Designing a nanobody against ApaG

The target is the protein ApaG: MRRRRGSDSAAYEARTRDIVVRVFPTYAAEESSPEQGLYLWSYTVEIENHGEETVTLIARRWTITDGFNRVNEVEGSGVVGEQPELKPREAFRYVSNCPLPTPSGAMRGSYQMVTDAGDLFDVAIPEFSLHLPGAAMKLN

Our starting nanobody, numbered sequentially along its chain, is: QVQLVESGGGLVQAGGSLRLSCAASGFTVSENYMAWYRQAPGKEREWVAAIFITGGLTKYADSVKGRFTISRDNAKNTVYLQMNSLKPEDTAVYYCYVYADGEYWGQGTQVTVSA

Folding the sequences together gives this model.
Amino acid sequence: MRRRRGSDSAAYEARTRDIVVRVFPTYAAEESSPEQGLYLWSYTVEIENHGEETVTLIARRWTITDGFNRVNEVEGSGVVGEQPELKPREAFRYVSNCPLPTPSGAMRGSYQMVTDAGDLFDVAIPEFSLHLPGAAMKLN
Amino acid sequence: QVQLVESGGGLVQAGGSLRLSCAASGFTVSENYMAWYRQAPGKEREWVAAIFITGGLTKYADSVKGRFTISRDNAKNTVYLQMNSLKPEDTAVYYCYVYADGEYWGQGTQVTVSA
């Protein structure tokens, strides 16, 4: 079943060289505890290689901003315990989570990639907003 | 502090072998992408071999496939490059590389292969 058009799930895409990154965030109401200051989002990332070179994702860097503009940076090797290799026309998809102490925030970042020739480069992750369902829709 | 210390370079006759070592500190070798690069005089630095975290996947430049082997010893926190069937074209400074919280390079070790 195709999802209905929504501003957060359809709009988050970035391209670096021939690599396309899409992000689909969703508020995880049943895993959140607002009364304890815990707001959790799940986000799905799709990474597509539209180029003619094989690239391998070796690391990630995230910048996470909460509703009070406090910034937290997260770095590490790979994604979800993997360093996926993307041959021409291949894609990789994964799901991860972002907890915030506020009901709103934003994420952005980059992946560090290497080609089979050893060329190292960054791939942009599109900035996306984290918000509760319906919060932005209350504007007149 | 991330540190990479290469050793094992030297002078060797064509057809010979050398084993380079890259002793690491400040990070865990099995949890990071690591590679060897080399640079001959007047040439651009070129990638030689890499070892990945997933399943210990390794990759090699075409010019060294079948002759060079990258490996790691997690107990010693060390990455190796076993170089067999050496050729004069392999003469270069060899650099160890890691991507951890950023890029880090060793100071390099000279390998010289005489005809």
């Amino acid at each position: 079943m195709r999802r209905r058009r929504g501003s957060d799930s359809a709009a988050y895409e970035a391209r670096t060289r021939d690599i396309v990154v899409r992000v689909f965030p969703t508020y995880a109401a049943e895993e959140s505890s607002p009364e304890q200051g815990l707001y959790l989002w799940s986000y799905t990332v799709e990474i597509e290689n539209h180029g003619e070179e094989t690239v391998t994702l070796i690391a990630r860097r995230w910048t996470i901003t909460d509703g009070f503009n406090r910034v937290n940076e997260v770095e590490g090797s790979g994604v979800v315990g993997e360093q996926p290799e993307l041959k021409p026309r291949e894609a990789f998809r994964y799901v991860s989570n972002c907890p915030l102490p506020t009901p709103s925030g934003a994420m952005r970042g980059s992946y560090q990639m290497v080609t089979d020739a050893g060329d190292l480069f960054d791939v942009a992750i599109p900035e996306f907003s984290l918000h509760l369902p319906g919060a932005a829709m209350k504007l007149n | 502090q991330v540190q990479l210390v290469e050793s094992g370079g030297g002078l060797v006759q064509a057809g010979g072998s050398l084993r380079l070592s890259c002793a690491a500190s400040g990070f865990t070798v099995s949890e990071n992408y690591m590679a060897w690069y080399r640079q001959a005089p007047g040439k651009e630095r070129e990638w030689v071999a890499a070892i990945f975290i997933t399943g210990g996947l390794t990759k090699y430049a075409d010019s060294v496939k079948g002759r060079f082997t990258i490996s790691r010893d997690n107990a010693k926190n060390t990455v190796y490059l076993q170089m067999n069937s050496l050729k004069p074209e392999d003469t270069a400074v060899y650099y160890c590389y890691v991507y951890a919280d950023g890029e880090y390079w060793g100071q390099g070790t000279q390998v010289t292969v005489s005809a």

Every structure and every effect you will hear about comes from a computed prediction of the interface, not from a measurement.

We begin with p.Ile53Val + p.Tyr99Ile. In the binder's CDR2, Ile53 rests against target Gln83 and hydrogen-bonds to it through the backbone. In CDR3, Tyr99 lies across target Ile58, Ala59 and Gln112 and hydrogen-bonds to Arg61 and Gln112. The pair appears severely detrimental to predicted binding, and no reliable complex emerges. Isoleucine lacks tyrosine's ring and hydroxyl, a plausible cause, but we cannot separate the two substitutions.

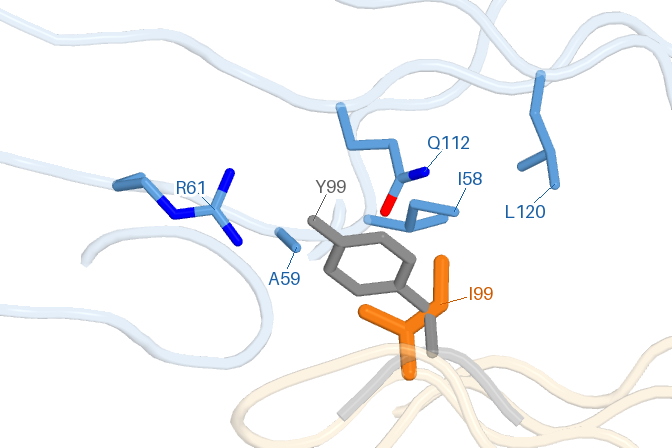
Here is p.Tyr99Ile near target Ile58, Ala59, Arg61 and Gln112, with the old side chain gray, the new one orange and the target blue. Each close-up shows one of several predicted models, with close polar atoms joined by dashes; the text goes by what most predictions agree on, which may be fewer bonds.

Next comes p.Thr54Tyr in CDR2, where the threonine hydrogen-bonds to the backbone of target Gln83. We annotate it as predicted affinity-neutral. The ring spreads over target Gly81, Glu82 and Gln83, and binder Ile53 now reaches target Ser77, but the threonine's hydrogen bond goes, as does one from binder Asn32 to Ser77. Gains and losses may cancel. The starting design remains the current lead.

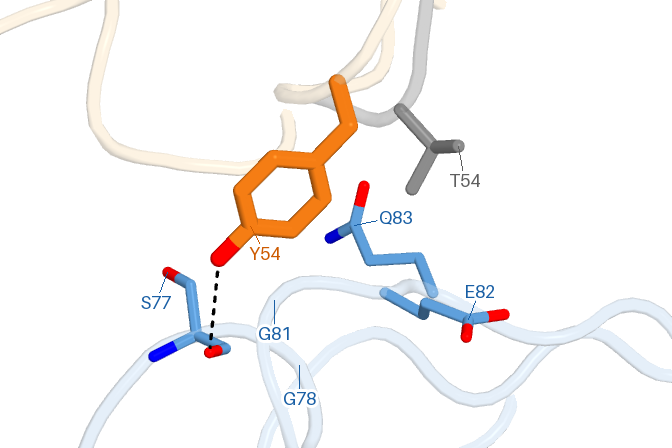
This is p.Thr54Tyr beside target Ser77, Gly81, Glu82 and Gln83.

Now take p.Phe52Asp, also in CDR2. The phenylalanine sits against target Thr56, Ile58, Gln83 and Val114. Placed in the current lead, the substitution shifts predicted binding very unfavorably, leaving no trustworthy docking arrangement. The likely reason is that a small, charged group cannot cover this largely nonpolar patch and is costly to remove from water.

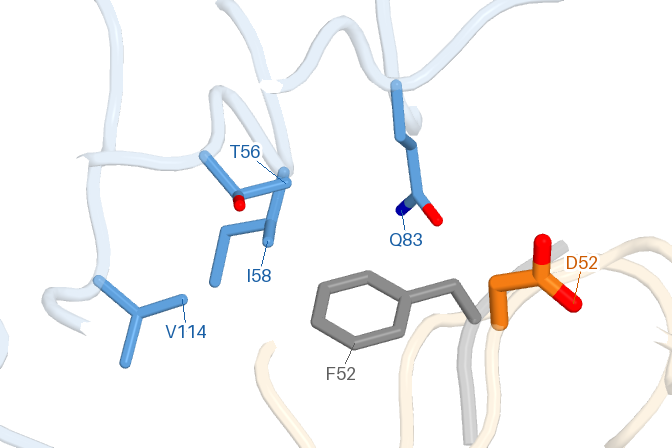
We see p.Phe52Asp overlaid on the lead's pose, among target Thr56, Ile58, Gln83 and Val114.

Consider p.Glu31Asn + p.Ile53Gln. Glu31, in CDR1, hydrogen-bonds through its backbone to target Ser77, while Ile53 touches target Gln83. With these introduced, the computed verdict is improvement, and this mutant becomes the current lead. Asn31 keeps the backbone bond. Gln53 keeps the contacts with Gln83 and also packs against Ser77 and hydrogen-bonds to it, although binder Asn32 loses its bond to Ser77 and binder Tyr99 its bond to target Gln112. The longer, polar side chain may help, or shedding the charge at 31 may; neither is tested alone.

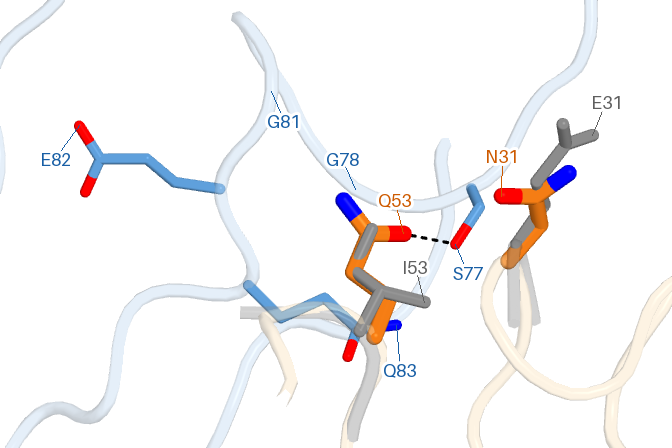
These are p.Glu31Asn + p.Ile53Gln, with target Ser77, Glu82 and Gln83.

We turn to p.Tyr33Trp + p.Tyr97Phe + p.Tyr99Leu + p.Glu103Tyr. Tyr33, in CDR1, covers target Ile58 and Val114. In CDR3, Tyr97 leans on target Leu120, Glu103 grazes it, and Tyr99 holds the patch around target Arg61. The set appears highly detrimental to predicted binding, and the binder finds no convincing placement. Leucine at 99 cannot hydrogen-bond to Arg61, and tryptophan at 33 may be too bulky, but any of the four could be responsible.

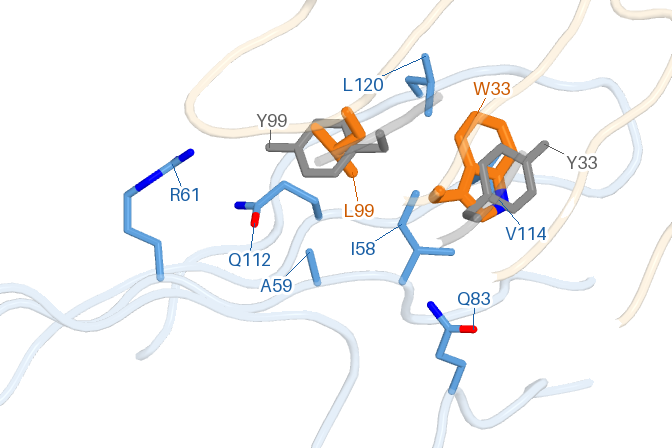
Here p.Tyr33Trp and p.Tyr99Leu appear with target Ile58, Arg61, Gln112 and Val114.

The next mutant is p.Gln53Ile + p.Thr54Tyr + p.Leu57Arg + p.Thr58Pro, all in CDR2. Gln53 contacts target Ser77 and Gln83, Thr54 now rests on target Glu82, and binder positions 57 and 58 have no lasting contact. Our annotation is predicted affinity-enhancing, so we carry all four forward. Ile53 packs on Ser77 and Gln83, while Tyr54 covers Ser77, Gly81, Glu82 and Gln83 and hydrogen-bonds to the Ser77 backbone. Binder Lys59 loses its packing on target Glu85. Arg57 and Pro58 still make no consistent contact, though they might influence the loop's shape. No single substitution can take the credit.

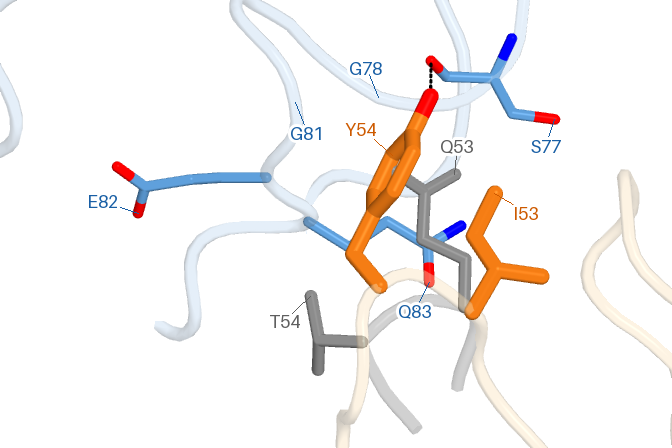
This view shows p.Gln53Ile and p.Thr54Tyr against target Ser77, Gly81, Glu82 and Gln83.

What about p.Glu103Leu? The glutamate only brushes target Leu120. In the current lead, this substitution moves predicted binding sharply in the unfavorable direction. Yet the new leucine does pack against Leu120, a seemingly natural pairing. The contacts do not explain the loss, which reminds us that an added hydrophobic contact need not make a better design.

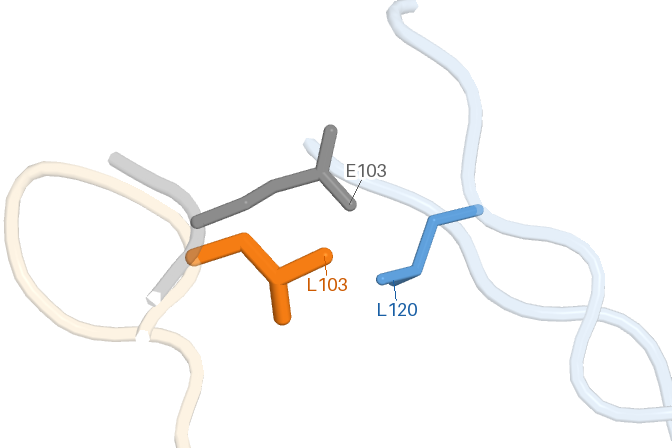
Here is p.Glu103Leu next to target Leu120.

Now we try p.Tyr54Thr, replacing the ring that lies over target Ser77 and Gly81 to Gln83 and bonds to the Ser77 backbone. The computed verdict is essentially no change, and the lead keeps its tyrosine. Threonine hardly reaches Gly81, Glu82 or Gln83, so the ring's contacts seem to be worth little. The earlier gain from four substitutions therefore probably does not rest on Tyr54.

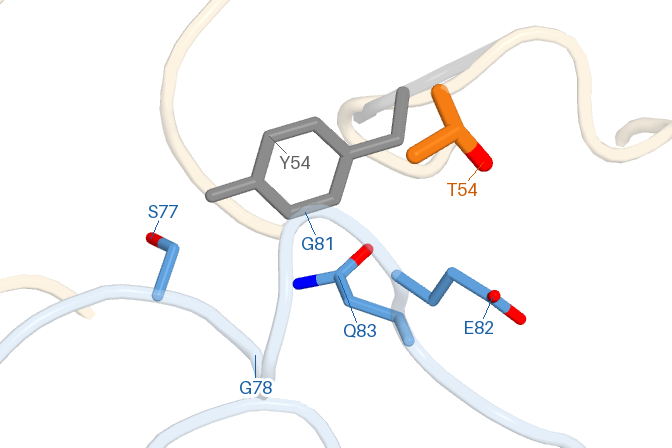
We see p.Tyr54Thr alongside target Ser77, Gly81, Glu82 and Gln83.

Next is p.Tyr33Trp + p.Phe52Tyr + p.Ile53Val + p.Asp101Glu. Tyr33 touches target Ile58 and Val114, Phe52 touches Thr56, Ile58 and Gln83, and Ile53 touches Ser77 and Gln83. Asp101, in CDR3, sits near the like-charged target Glu75. The combination appears strongly detrimental to predicted binding. Trp33 extends to target Leu120, but Tyr52 keeps only Thr56, Val53 lets go of Ser77, and Glu101 just skims Glu75. Binder Tyr99 also slips off target Ile58. Perhaps the enlarged rings disturb the fit around Ile58, though we cannot single one out.

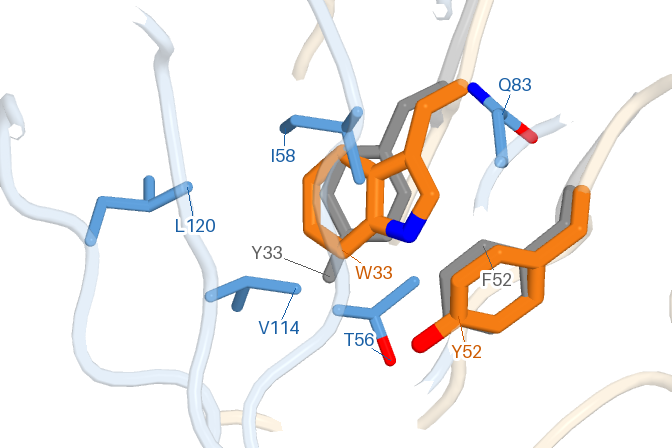
These are p.Tyr33Trp and p.Phe52Tyr, with target Thr56, Ile58, Val114 and Leu120.

With p.Tyr54Asp, we exchange the ring lying over target Ser77 and Gly81 to Gln83 for a short acid. The annotation is predicted affinity-neutral, and the lead stands. Asp54 holds no persistent contact with the target. Since tyrosine, threonine and aspartate all fare about equally, this position probably lies at a forgiving edge of the interface.

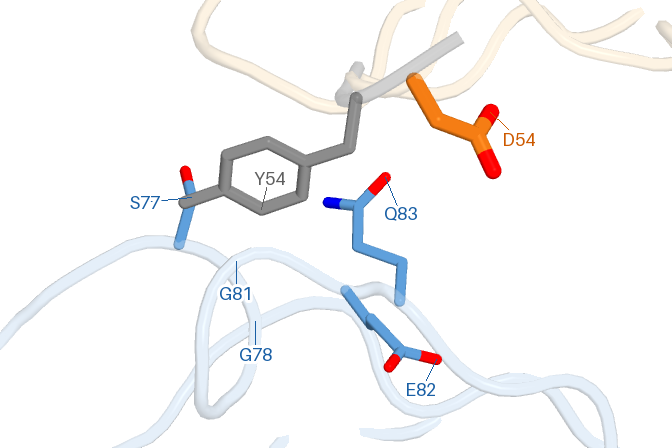
This is p.Tyr54Asp near target Ser77, Gly81, Glu82 and Gln83.

Back in CDR3, we have p.Tyr99Met + p.Glu103Ile. Tyr99 covers target Ile58, Ala59 and Gln112 and bonds to Arg61, while Glu103 lightly touches target Leu120. Put into the current lead, they shift predicted binding far to the unfavorable side, with no dependable model of the complex. Methionine offers neither a flat ring nor a hydroxyl. But a hydrophobic residue at 103 was already costly alone, so we cannot simply blame position 99.

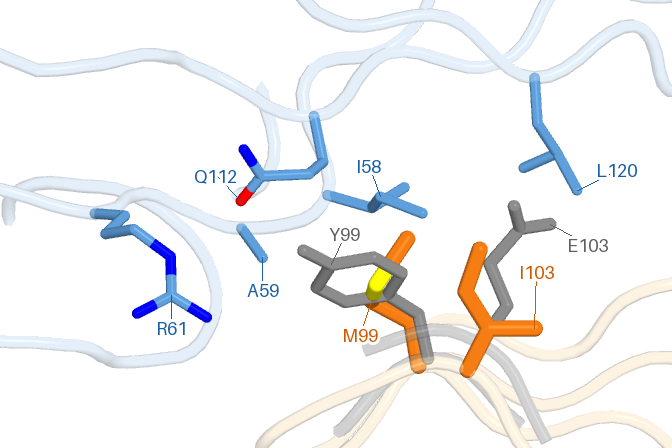
Here p.Tyr99Met + p.Glu103Ile appear with target Ile58, Arg61, Gln112 and Leu120.

Then comes p.Tyr33Trp + p.Phe52Leu. The two original rings share target Ile58, with Tyr33 also on Val114 and Phe52 on Thr56 and Gln83. If we introduce both, the predicted verdict is severe impairment, and the binding position becomes uncertain. Leucine is still hydrophobic, so shape may matter here as well as greasiness. However, every mutant with Trp33 has done badly, always in company, and either change could be the cause.

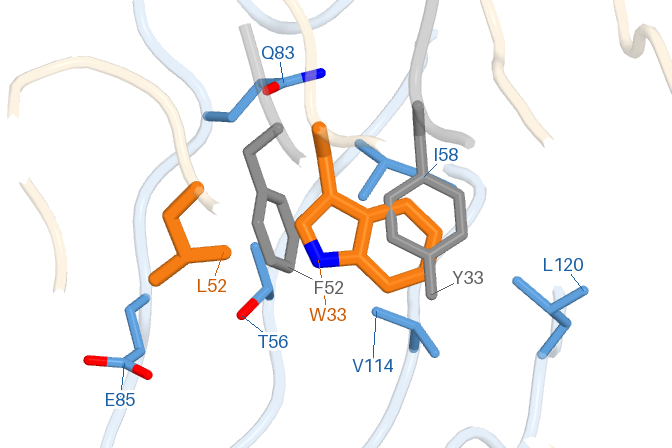
We see p.Tyr33Trp + p.Phe52Leu around target Thr56, Ile58, Gln83 and Val114.

Let us look at p.Ile53Asn. The isoleucine packs against target Ser77 and Gln83, with a backbone hydrogen bond to the latter. This substitution appears detrimental to predicted binding. Asn53 keeps the backbone bond and adds a hydrogen bond to Ser77, and binder Lys59 gains one to target Thr56, but the packing at 53 disappears. Glutamine, polar but longer, preserved that packing, so filling the space seems to matter more than adding hydrogen bonds.

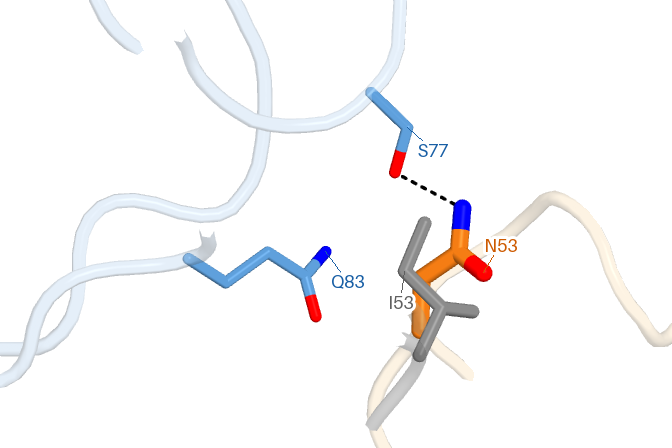
This is p.Ile53Asn with target Ser77 and Gln83.

Now consider p.Tyr33Ser + p.Ile53Val + p.Tyr54Val + p.Tyr99Asn. Tyr33 and Tyr99 cover the target surface around Ile58, while Ile53 and Tyr54 meet target Ser77 and Gln83. We annotate this mutant as strongly affinity-reducing in the prediction, which yields no credible complex. All four side chains shrink. Given the tolerance at 54, the lost rings at 33 and 99 are likelier culprits, though Val53 may contribute.

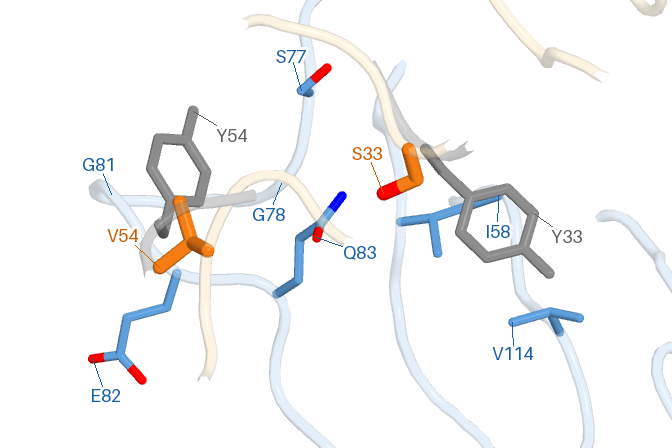
Here p.Tyr33Ser and p.Tyr54Val are overlaid on the lead's pose, near target Ile58, Ser77, Gln83 and Val114.

Our next substitution is p.Asn32Tyr, in CDR1, where the asparagine makes only glancing contact with target Ser77. Placed in the current lead, it favorably shifts predicted binding, and this mutant takes over as the lead. The tyrosine touches Ser77 just as faintly, so the contacts offer no explanation. It might steady the loop that presents Tyr33, but that is conjecture.

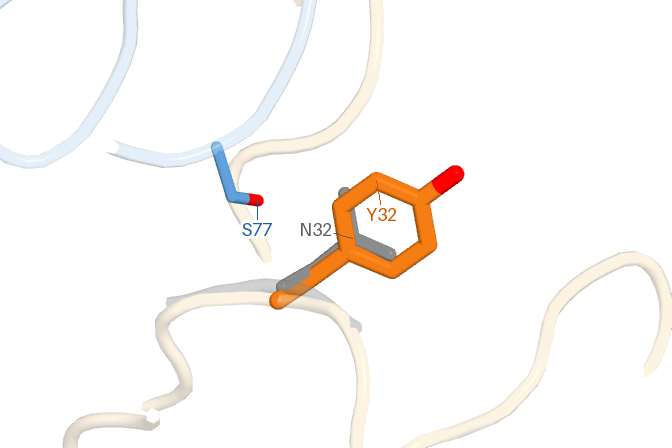
This view shows p.Asn32Tyr beside target Ser77.

We move to p.Tyr33Phe + p.Asp101Lys. Tyr33 rests on target Ile58 and Val114, and Asp101 is close to the negative charge of target Glu75. With both in place, the computed verdict is little or no change, and we keep the current lead. Phe33 retains both contacts, and Lys101 packs against Glu75. Binder Tyr37 gains contact with target Leu120 and Phe52 with Val114, while Tyr99 gains a hydrogen bond to Gln112 but leaves Ile58. Unless the effects offset each other, neither the hydroxyl at 33 nor the charge at 101 matters much.

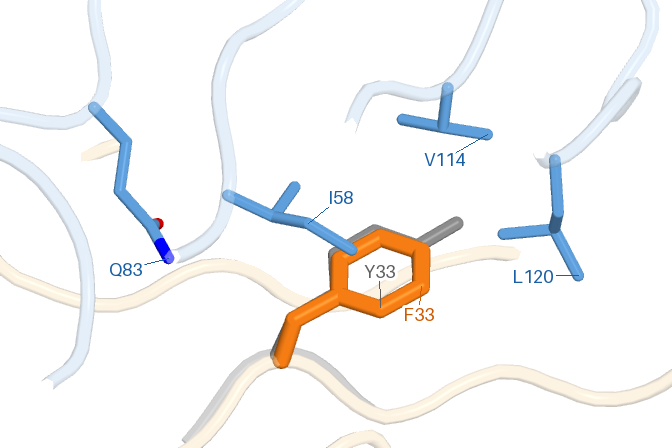
Here is p.Tyr33Phe among target Ile58, Val114 and Leu120.

Now take p.Tyr33Pro, which replaces the aromatic ring lying on target Ile58 and Val114. It appears severely detrimental to predicted binding, and no well-defined complex forms in the model. Proline cannot reach as far as tyrosine or phenylalanine, and it also constrains the backbone, so lost packing and a distorted loop are both plausible reasons.

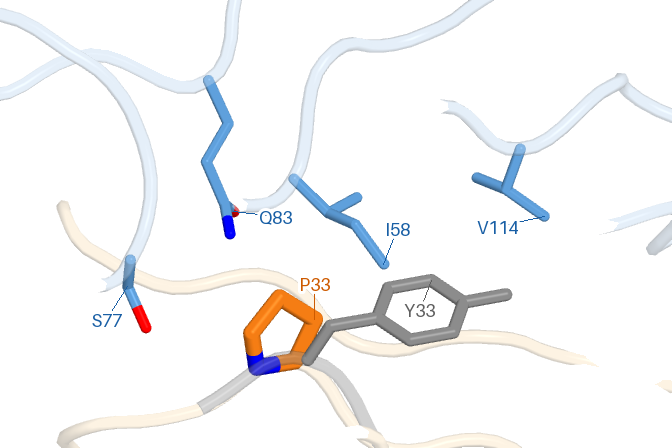
We see p.Tyr33Pro overlaid on the lead's pose, near target Ile58 and Val114.

The best design overall, then, carries p.Glu31Asn + p.Asn32Tyr + p.Thr54Tyr + p.Leu57Arg + p.Thr58Pro. Its modelled interface is confident, and it is predicted to bind far better than the starting nanobody.

Its sequence is: QVQLVESGGGLVQAGGSLRLSCAASGFTVSNYYMAWYRQAPGKEREWVAAIFIYGGRPKYADSVKGRFTISRDNAKNTVYLQMNSLKPEDTAVYYCYVYADGEYWGQGTQVTVSA

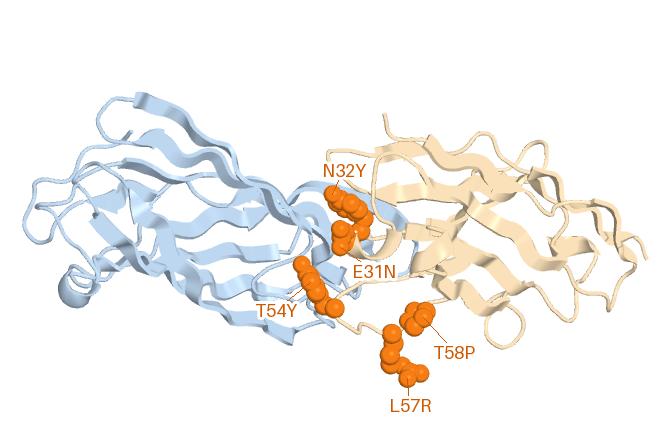
This is the whole final complex, with ApaG pale blue, the nanobody pale orange and the side chains that differ from the start as orange spheres.

So what does ApaG want from a binder? The predictions favor aromatic rings gathered around target Ile58: tyrosine, or probably phenylalanine, at binder position 33, phenylalanine at 52, and tyrosine at 99, whose hydroxyl can reach target Arg61. The case for Tyr99 is less direct, since it is never changed alone. Position 53 needs a side chain that packs against target Gln83, as isoleucine and glutamine do. Around this core, and never varied, binder Tyr37 bonds to the backbone of target Gly118, Trp47 covers Asp116 to Gly118, and Lys59 forms salt bridges with Glu85 and Asp116.

The predictions also favor tyrosine at binder position 32 and keeping glutamate at 103, for reasons the contacts do not reveal. Asn31, Arg57 and Pro58 are supported only as parts of combinations, while 54 and perhaps 101 leave room for variation. They argue against proline at 33, aspartate at 52, asparagine at 53 and leucine at 103 and, more tentatively, against tryptophan at 33 or giving up the ring at 99.